Mutating a minibinder against an acyl carrier protein

The starting design was a 74-residue minibinder that laid its strands across a mostly helical patch of the target, the acyl carrier protein of Catellatospora methionotrophica.

Starting design: MTVTIPKGAVLLKVVVISKDTRVNRFRLKDGSKLYILVEPGKVSTVRPRGPLEDEEGVVVPVEDLPENNVNINQ

Target: MTVMNATSTYERLSTVFTRVMGVEPPHGPETSPQDVEAWDSLGHIKLFAEAESEFDRQLPDELMIPGHSLRQLAEAVDAAPPA

Binder Y35 sat centrally, against target I45, F48, A49 and M64. To one side, binder L37, S44, V46 and P48 lined the target's helical stretch from S41 to S53. To the other, binder K13, V15, I17, V23 and R25 gathered around target D61, M64 and I65. All structures and binding changes here were computed predictions, not measurements.

Mutant 1. The mutation was P to V at position 48, in a binder loop resting on target A49, E50 and S53. In the model, it appeared to leave binding no better or worse, and the starting design stayed the best so far. Valine touched the same residues, suggesting that one compact side chain could replace another.

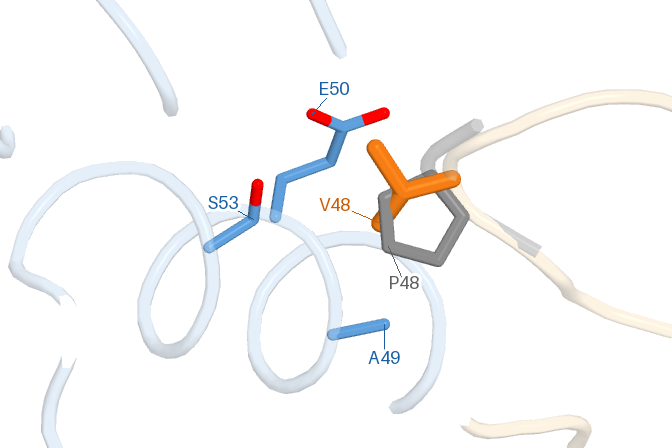
P to V at position 48, with the old side chain gray, the new one orange, and target A49, E50 and S53 blue. Here and below, any dashes link polar atoms that lie close in one sampled model; some don't hold up in repeat predictions, and the text doesn't count them.

Mutant 2. V to W at position 46 replaced a strand residue lying against target I45 and K46. Checked in silico, it looked like a downgrade. Tryptophan reached target K46 and E50 but left I45, perhaps because the ring was too large for valine's place.

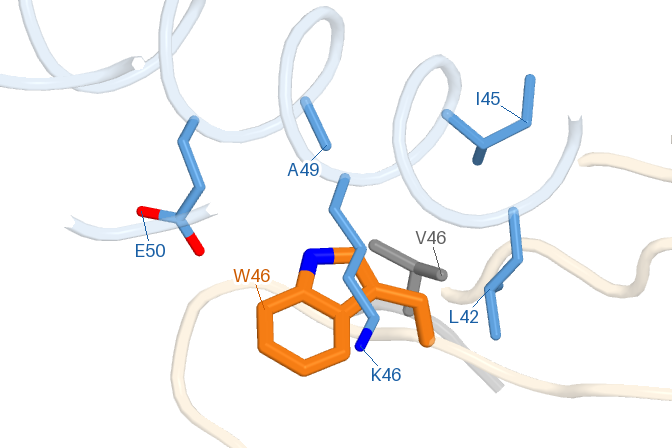
V to W at position 46, near target I45, K46 and E50.

Mutant 3. This combined K to E at position 13, P to V at 48 and N to S at 68. Binder K13 had formed a salt bridge with target D61, P48 had met the helix, and N68 had no stable partner. Predicted binding probably persisted unchanged, and the mutations were not kept. Binder E13 put a like charge beside target D61, possibly offset by a new bridge from binder K33 to target E52.

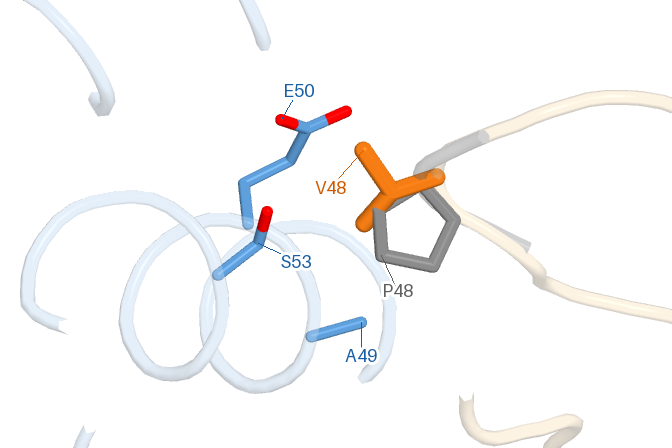
P to V at position 48, beside target A49, E50 and S53.

Mutant 4. The mutations were K to N at position 42, V to A at 46 and P to V at 48. The lysine had grazed target L42, while the valine and proline had lain farther along the helix. Modelled binding seemed neither better nor worse, so the starting design stood. Binder A46 touched only target K46, and N42 had no steady contact. A smaller residue at 46 seemed tolerable, at least in this company.

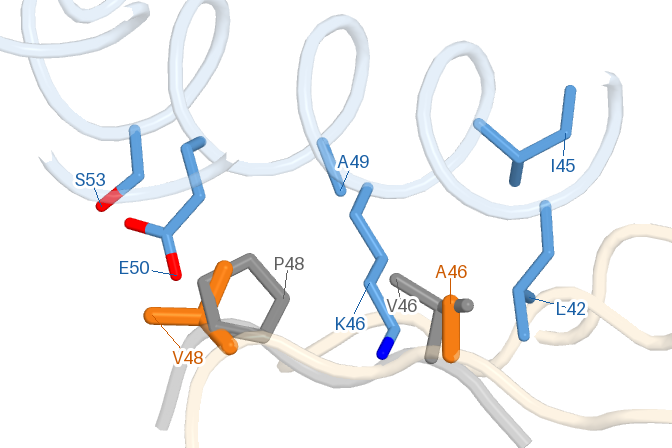
P to V at position 48 and V to A at 46, near target I45, K46, A49 and S53.

Mutant 5. V to L at position 23 came with L to R at 37 and E to K at 39. Binder V23 had touched target I45 and M64, binder L37 had covered target S41, L42 and I45, and the glutamate had brushed S41. In silico, this looked like a large downgrade. Arginine made only a hydrogen bond to target S41, and binder I17 and S44 lost their packing. Putting a charge against nonpolar residues was a plausible cause, though it was not tested alone.

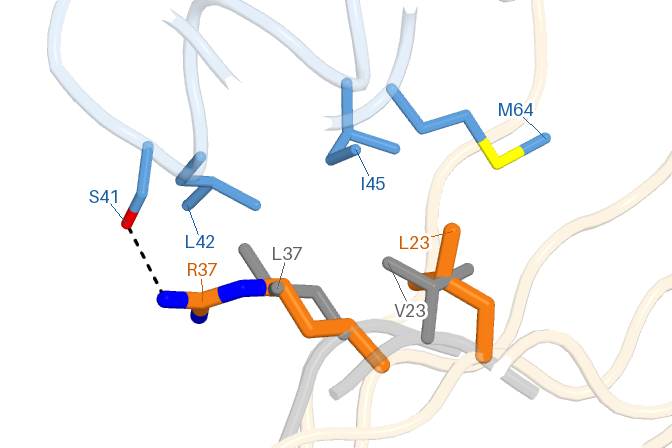
L to R at position 37 and V to L at 23, with target S41, L42, I45 and M64.

Mutant 6. This carried V to K at position 15, V to F at 23 and Y to M at 35, all replacing residues that touched target M64. Predicted binding probably deteriorated sharply. Binder K15 and F23 kept the old partners, but M35 lost target M64 and tyrosine's hydrogen bond to target E52. The bridge from binder R25 to target D61 also went. Losing the central ring may have contributed, as may crowding beside it.

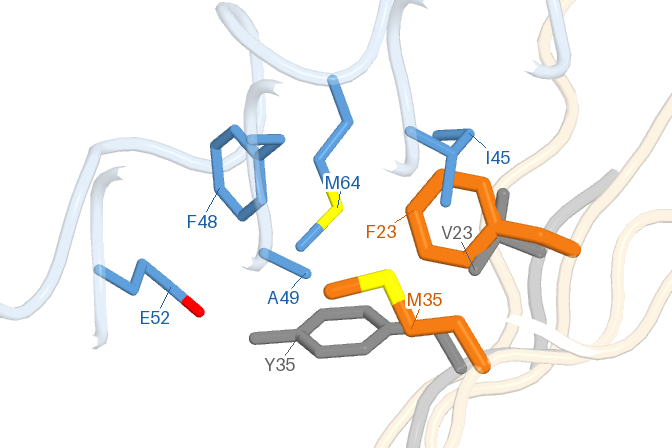
Y to M at position 35 and V to F at 23, with target I45, F48, E52 and M64.

Mutant 7. P to Y at position 48 replaced the proline over target A49, E50 and S53. In the model, it appeared to leave the binder worse at binding. Tyrosine retained only target S53, suggesting that a large ring could not settle where proline and valine had.

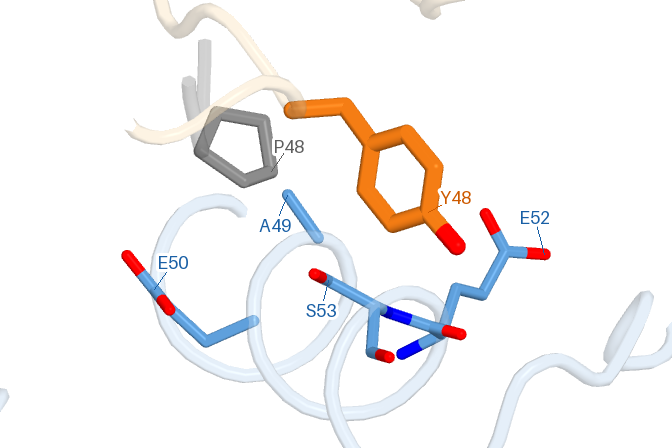
P to Y at position 48, near target A49, E50 and S53.

Mutant 8. R to K at position 25 altered a residue that paired with target D61 and leaned on M64. The computed result looked like a wash, and the starting design remained the best so far. Lysine still touched target M64 but bridged to E52 instead, apparently an even trade between acidic partners.

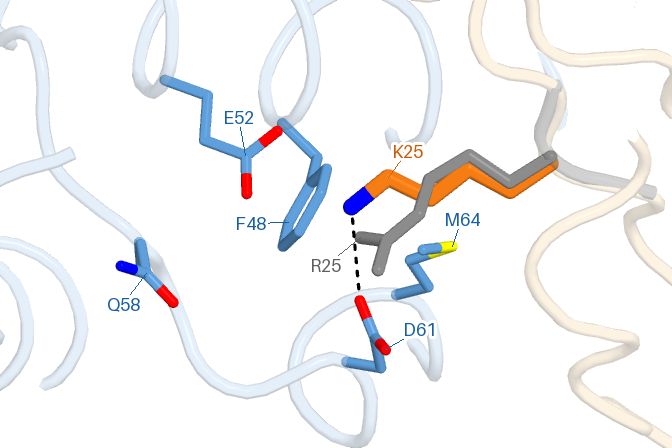
R to K at position 25, with target E52, D61 and M64.

Mutant 9. The mutations were Y to F at position 35, V to T at 46 and P to Y at 48. The old residues had lined the target helix from I45 to S53, with tyrosine hydrogen-bonded to E52. Predicted binding probably fell a long way. Binder F35 kept the nonpolar contacts without that bond, T46 added target L42, and binder Y48 missed target E50. Tyrosine at 48 had been unfavorable alone and likely explained part of the drop.

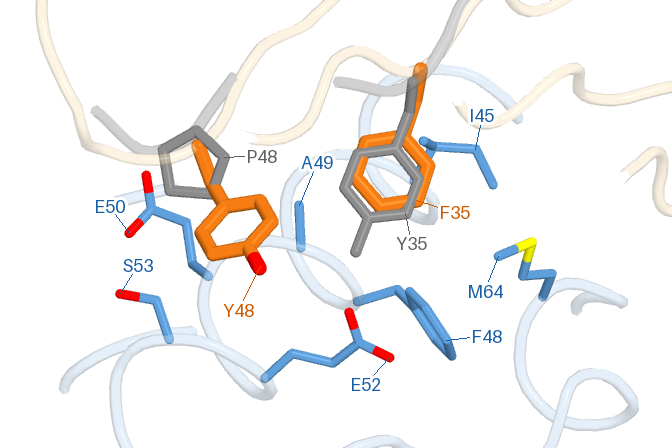
Y to F at position 35 and P to Y at 48, with target F48, A49, E52 and S53.

Mutant 10. K to R at position 13 changed a salt-bridge partner of target D61. Modelled binding appeared no better or worse, and the mutation was left behind. Arginine preserved both packing and bridge, as might be expected of another long, positive side chain.

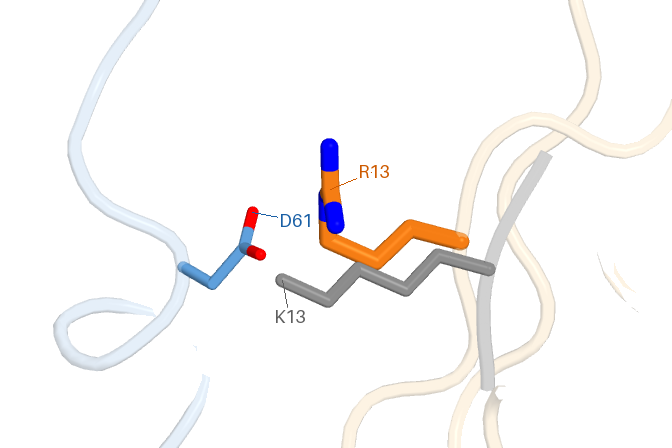
K to R at position 13, beside target D61.

Mutant 11. This joined V to L at position 16, Y to W at 35 and P to M at 48. The valine had skimmed target I65, the tyrosine had covered the central patch, and the proline had met target A49, E50 and S53. Checked in silico, it looked like a downgrade. Tryptophan held the patch without the hydrogen bond, leucine stayed marginal, and methionine reached only target A49. Poorer seating of the loop may have mattered.

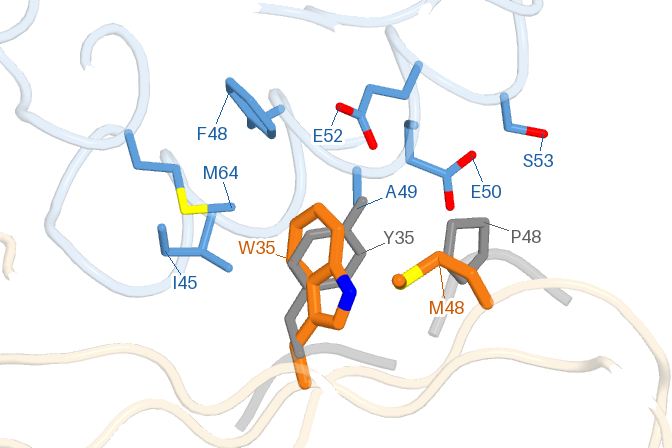
Y to W at position 35 and P to M at 48, with target F48, A49, E52 and M64.

Mutant 12. L to N at position 37 accompanied K to Y at 42 and V to Q at 46. Binder L37 and V46 had together covered target S41, L42, I45 and K46, with the lysine at the fringe. Predicted binding probably deteriorated greatly. The binder could not be placed reliably, so contacts offered no explanation, although making two nonpolar interface residues polar was a reasonable suspect.

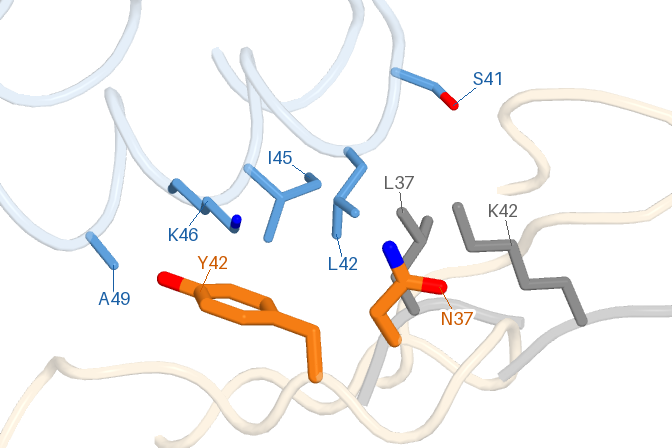
L to N at position 37 and K to Y at 42, with target S41, L42 and I45.

Mutant 13. Y to K at position 35 replaced the ring against target I45, F48, A49 and M64. In the model, binding appeared weaker. Lysine reached the same residues and formed a salt bridge with target E52, while binder R49 came near the like charge of target R19. A thin, charged chain probably covered this nonpolar patch less well than a ring.

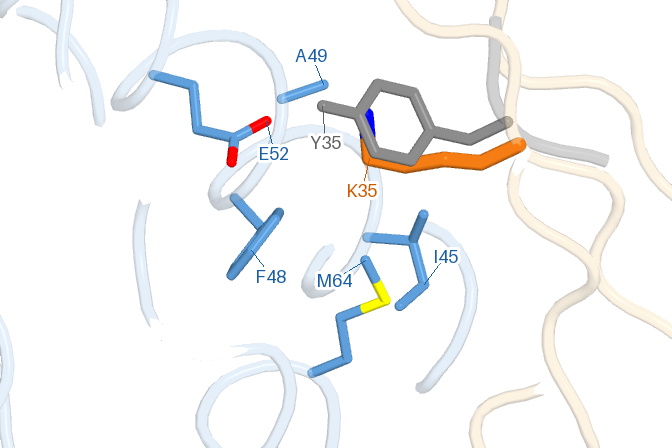
Y to K at position 35, with target I45, F48, A49, E52 and M64.

Mutant 14. V to L at position 46 lengthened the residue on target I45 and K46. In silico, it looked like a step down. Leucine added target L42, while binder L37 lost target I45. That loss had also occurred in neutral mutants, so limited room at 46 seemed a likelier reason.

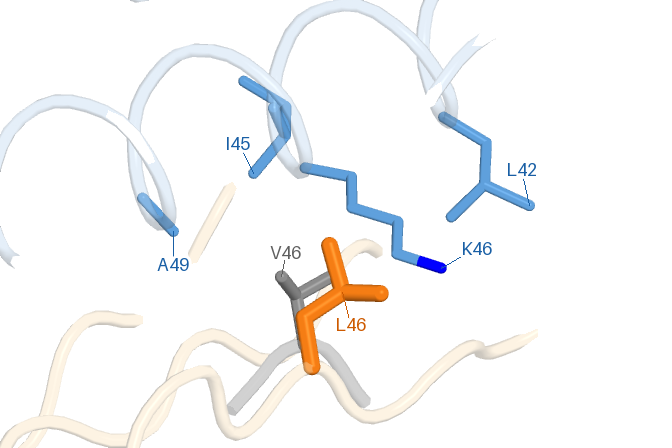
V to L at position 46, near target L42, I45 and K46.

Mutant 15. V to W at position 15 enlarged a residue lying on target D61 and M64. Predicted binding probably deteriorated. Tryptophan kept both partners and hydrogen-bonded to the backbone of target D61, and binder I17 gained target P66. These added contacts did not explain the decline.

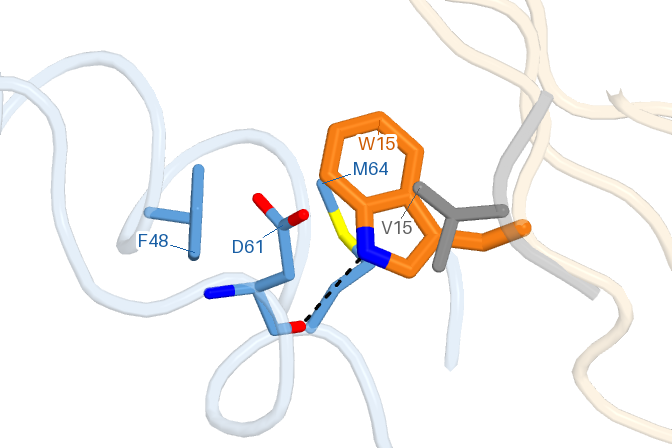
V to W at position 15, with target F48, D61 and M64.

Mutant 16. This combined I to Y at position 17, L to I at 37 and V to L at 46. Binder I17 had touched target M64 and I65, and the other two had flanked target I45. Modelled binding appeared far worse. Tyrosine spread over target S41, I45, M64 and P66 and hydrogen-bonded to the M64 backbone, but binder V15, V23 and Y35 each lost packing. The ring may have displaced its neighbors, adding to the cost already seen for leucine at 46.

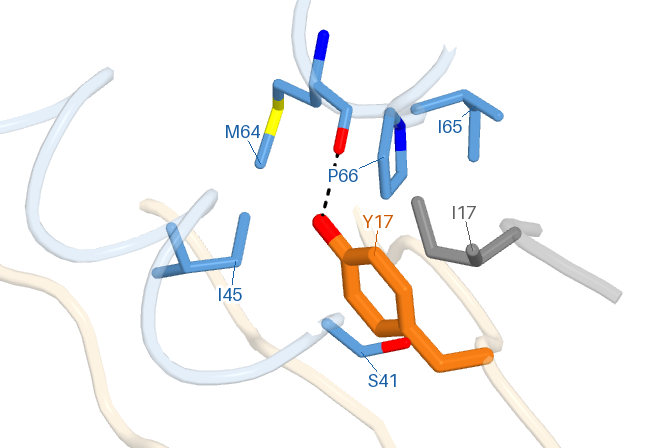
I to Y at position 17, with target S41, I45, M64, I65 and P66.

Mutant 17. The mutations were I to V at position 17, R to H at 25 and P to R at 48. The first two old residues had shared target M64, and the proline had rested on the helix. The computed result looked like a downgrade. Valine kept only target I65, histidine lacked the bridge to target D61, and arginine touched only target S53. Another long residue at 48 seemed to fit poorly, though its share was uncertain.

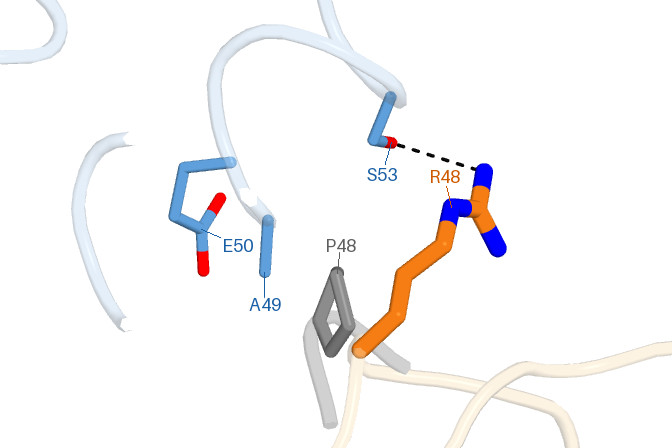
P to R at position 48, near target A49, E50 and S53.

Mutant 18. R to K at position 25 came with Y to F at 35 and P to V at 48. Arginine had paired with target D61, tyrosine had hydrogen-bonded to target E52, and proline had met target A49, E50 and S53. Predicted binding probably improved, and this became the best design so far. Binder K25 bridged target E52 and D61, binder K13 lost its bridge, and F35 and V48 kept the old packing. Since the mutations at 25 and 48 had each been neutral alone, the gain may have come from phenylalanine suiting the nonpolar patch, or from the combination.

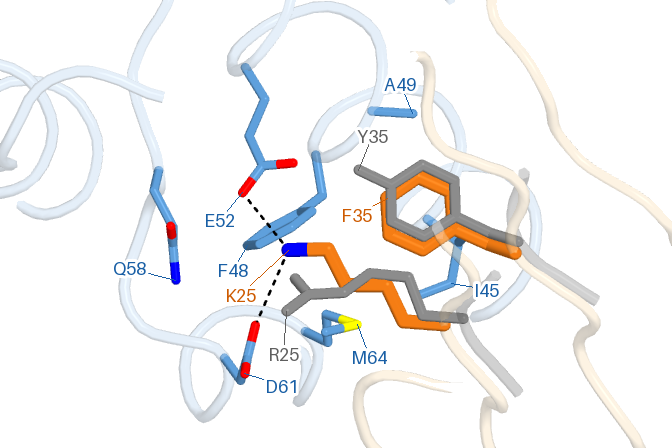
Y to F at position 35 and R to K at 25, with target F48, E52, D61 and M64.

Mutant 19. On that new background, K to A at position 25 removed the side chain that bridged target E52 and D61 and touched M64. In the model, it appeared to leave the binder better at binding, and it was kept. Alanine made no stable contact, but binder K13 regained its bridge to target D61 and binder K33 paired with target E52. The lysine at 25 may have been competing with neighbors able to serve those acids themselves.

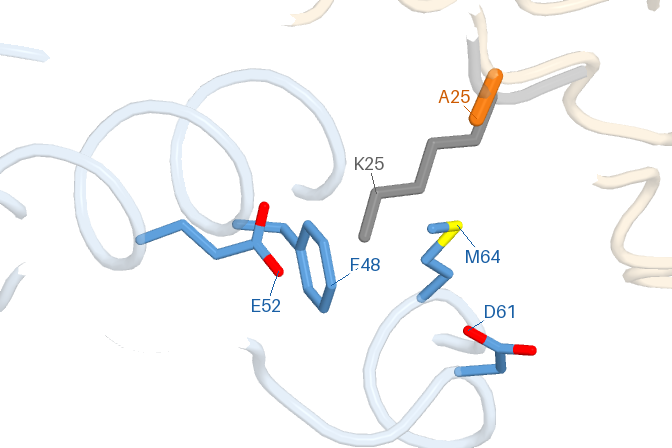
K to A at position 25, with target F48, E52, D61 and M64.

Mutant 19 was the best design overall, carrying R to A at position 25, Y to F at 35 and P to V at 48. Its predicted binding was far better than the starting design's, and its interface was modelled with confidence.

Final design: MTVTIPKGAVLLKVVVISKDTRVNAFRLKDGSKLFILVEPGKVSTVRVRGPLEDEEGVVVPVEDLPENNVNINQ

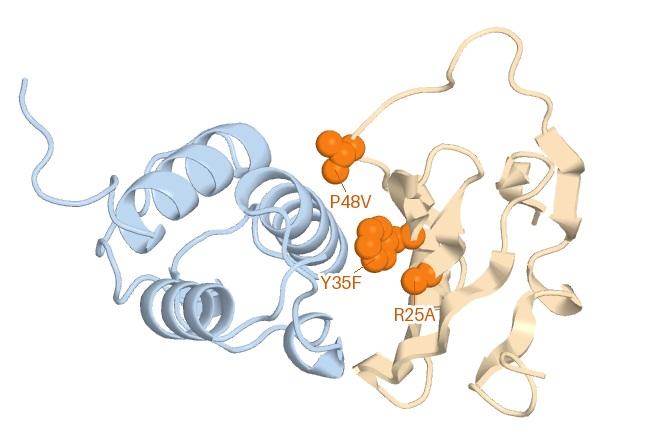
The final complex, with the target pale blue, the binder pale orange, and side chains that differ from the start as orange spheres.

For this target, the predictions favored a nonpolar center of modestly sized side chains. Phenylalanine at binder position 35 covered target I45, F48, A49 and M64, supported by valines at 15 and 23 around M64. Leucine at 37 and serine at 44 met target L42, and compact valines at 46 and 48 followed the helix from I45 to S53. At the rim, the favored arrangement gave each acid its own lysine, binder K13 for target D61 and binder K33 for target E52, with a small alanine at 25.

The predictions argued against tryptophan at binder position 15, leucine or tryptophan at 46, tyrosine at 48 and lysine at 35. Polar or charged residues at 37, tyrosine at 17 and other long residues at 48 also looked unfavorable, though only tested in combinations. An extra contact or salt bridge was no guarantee of better predicted binding, and side chains that fitted without disturbing their neighbors seemed to matter more.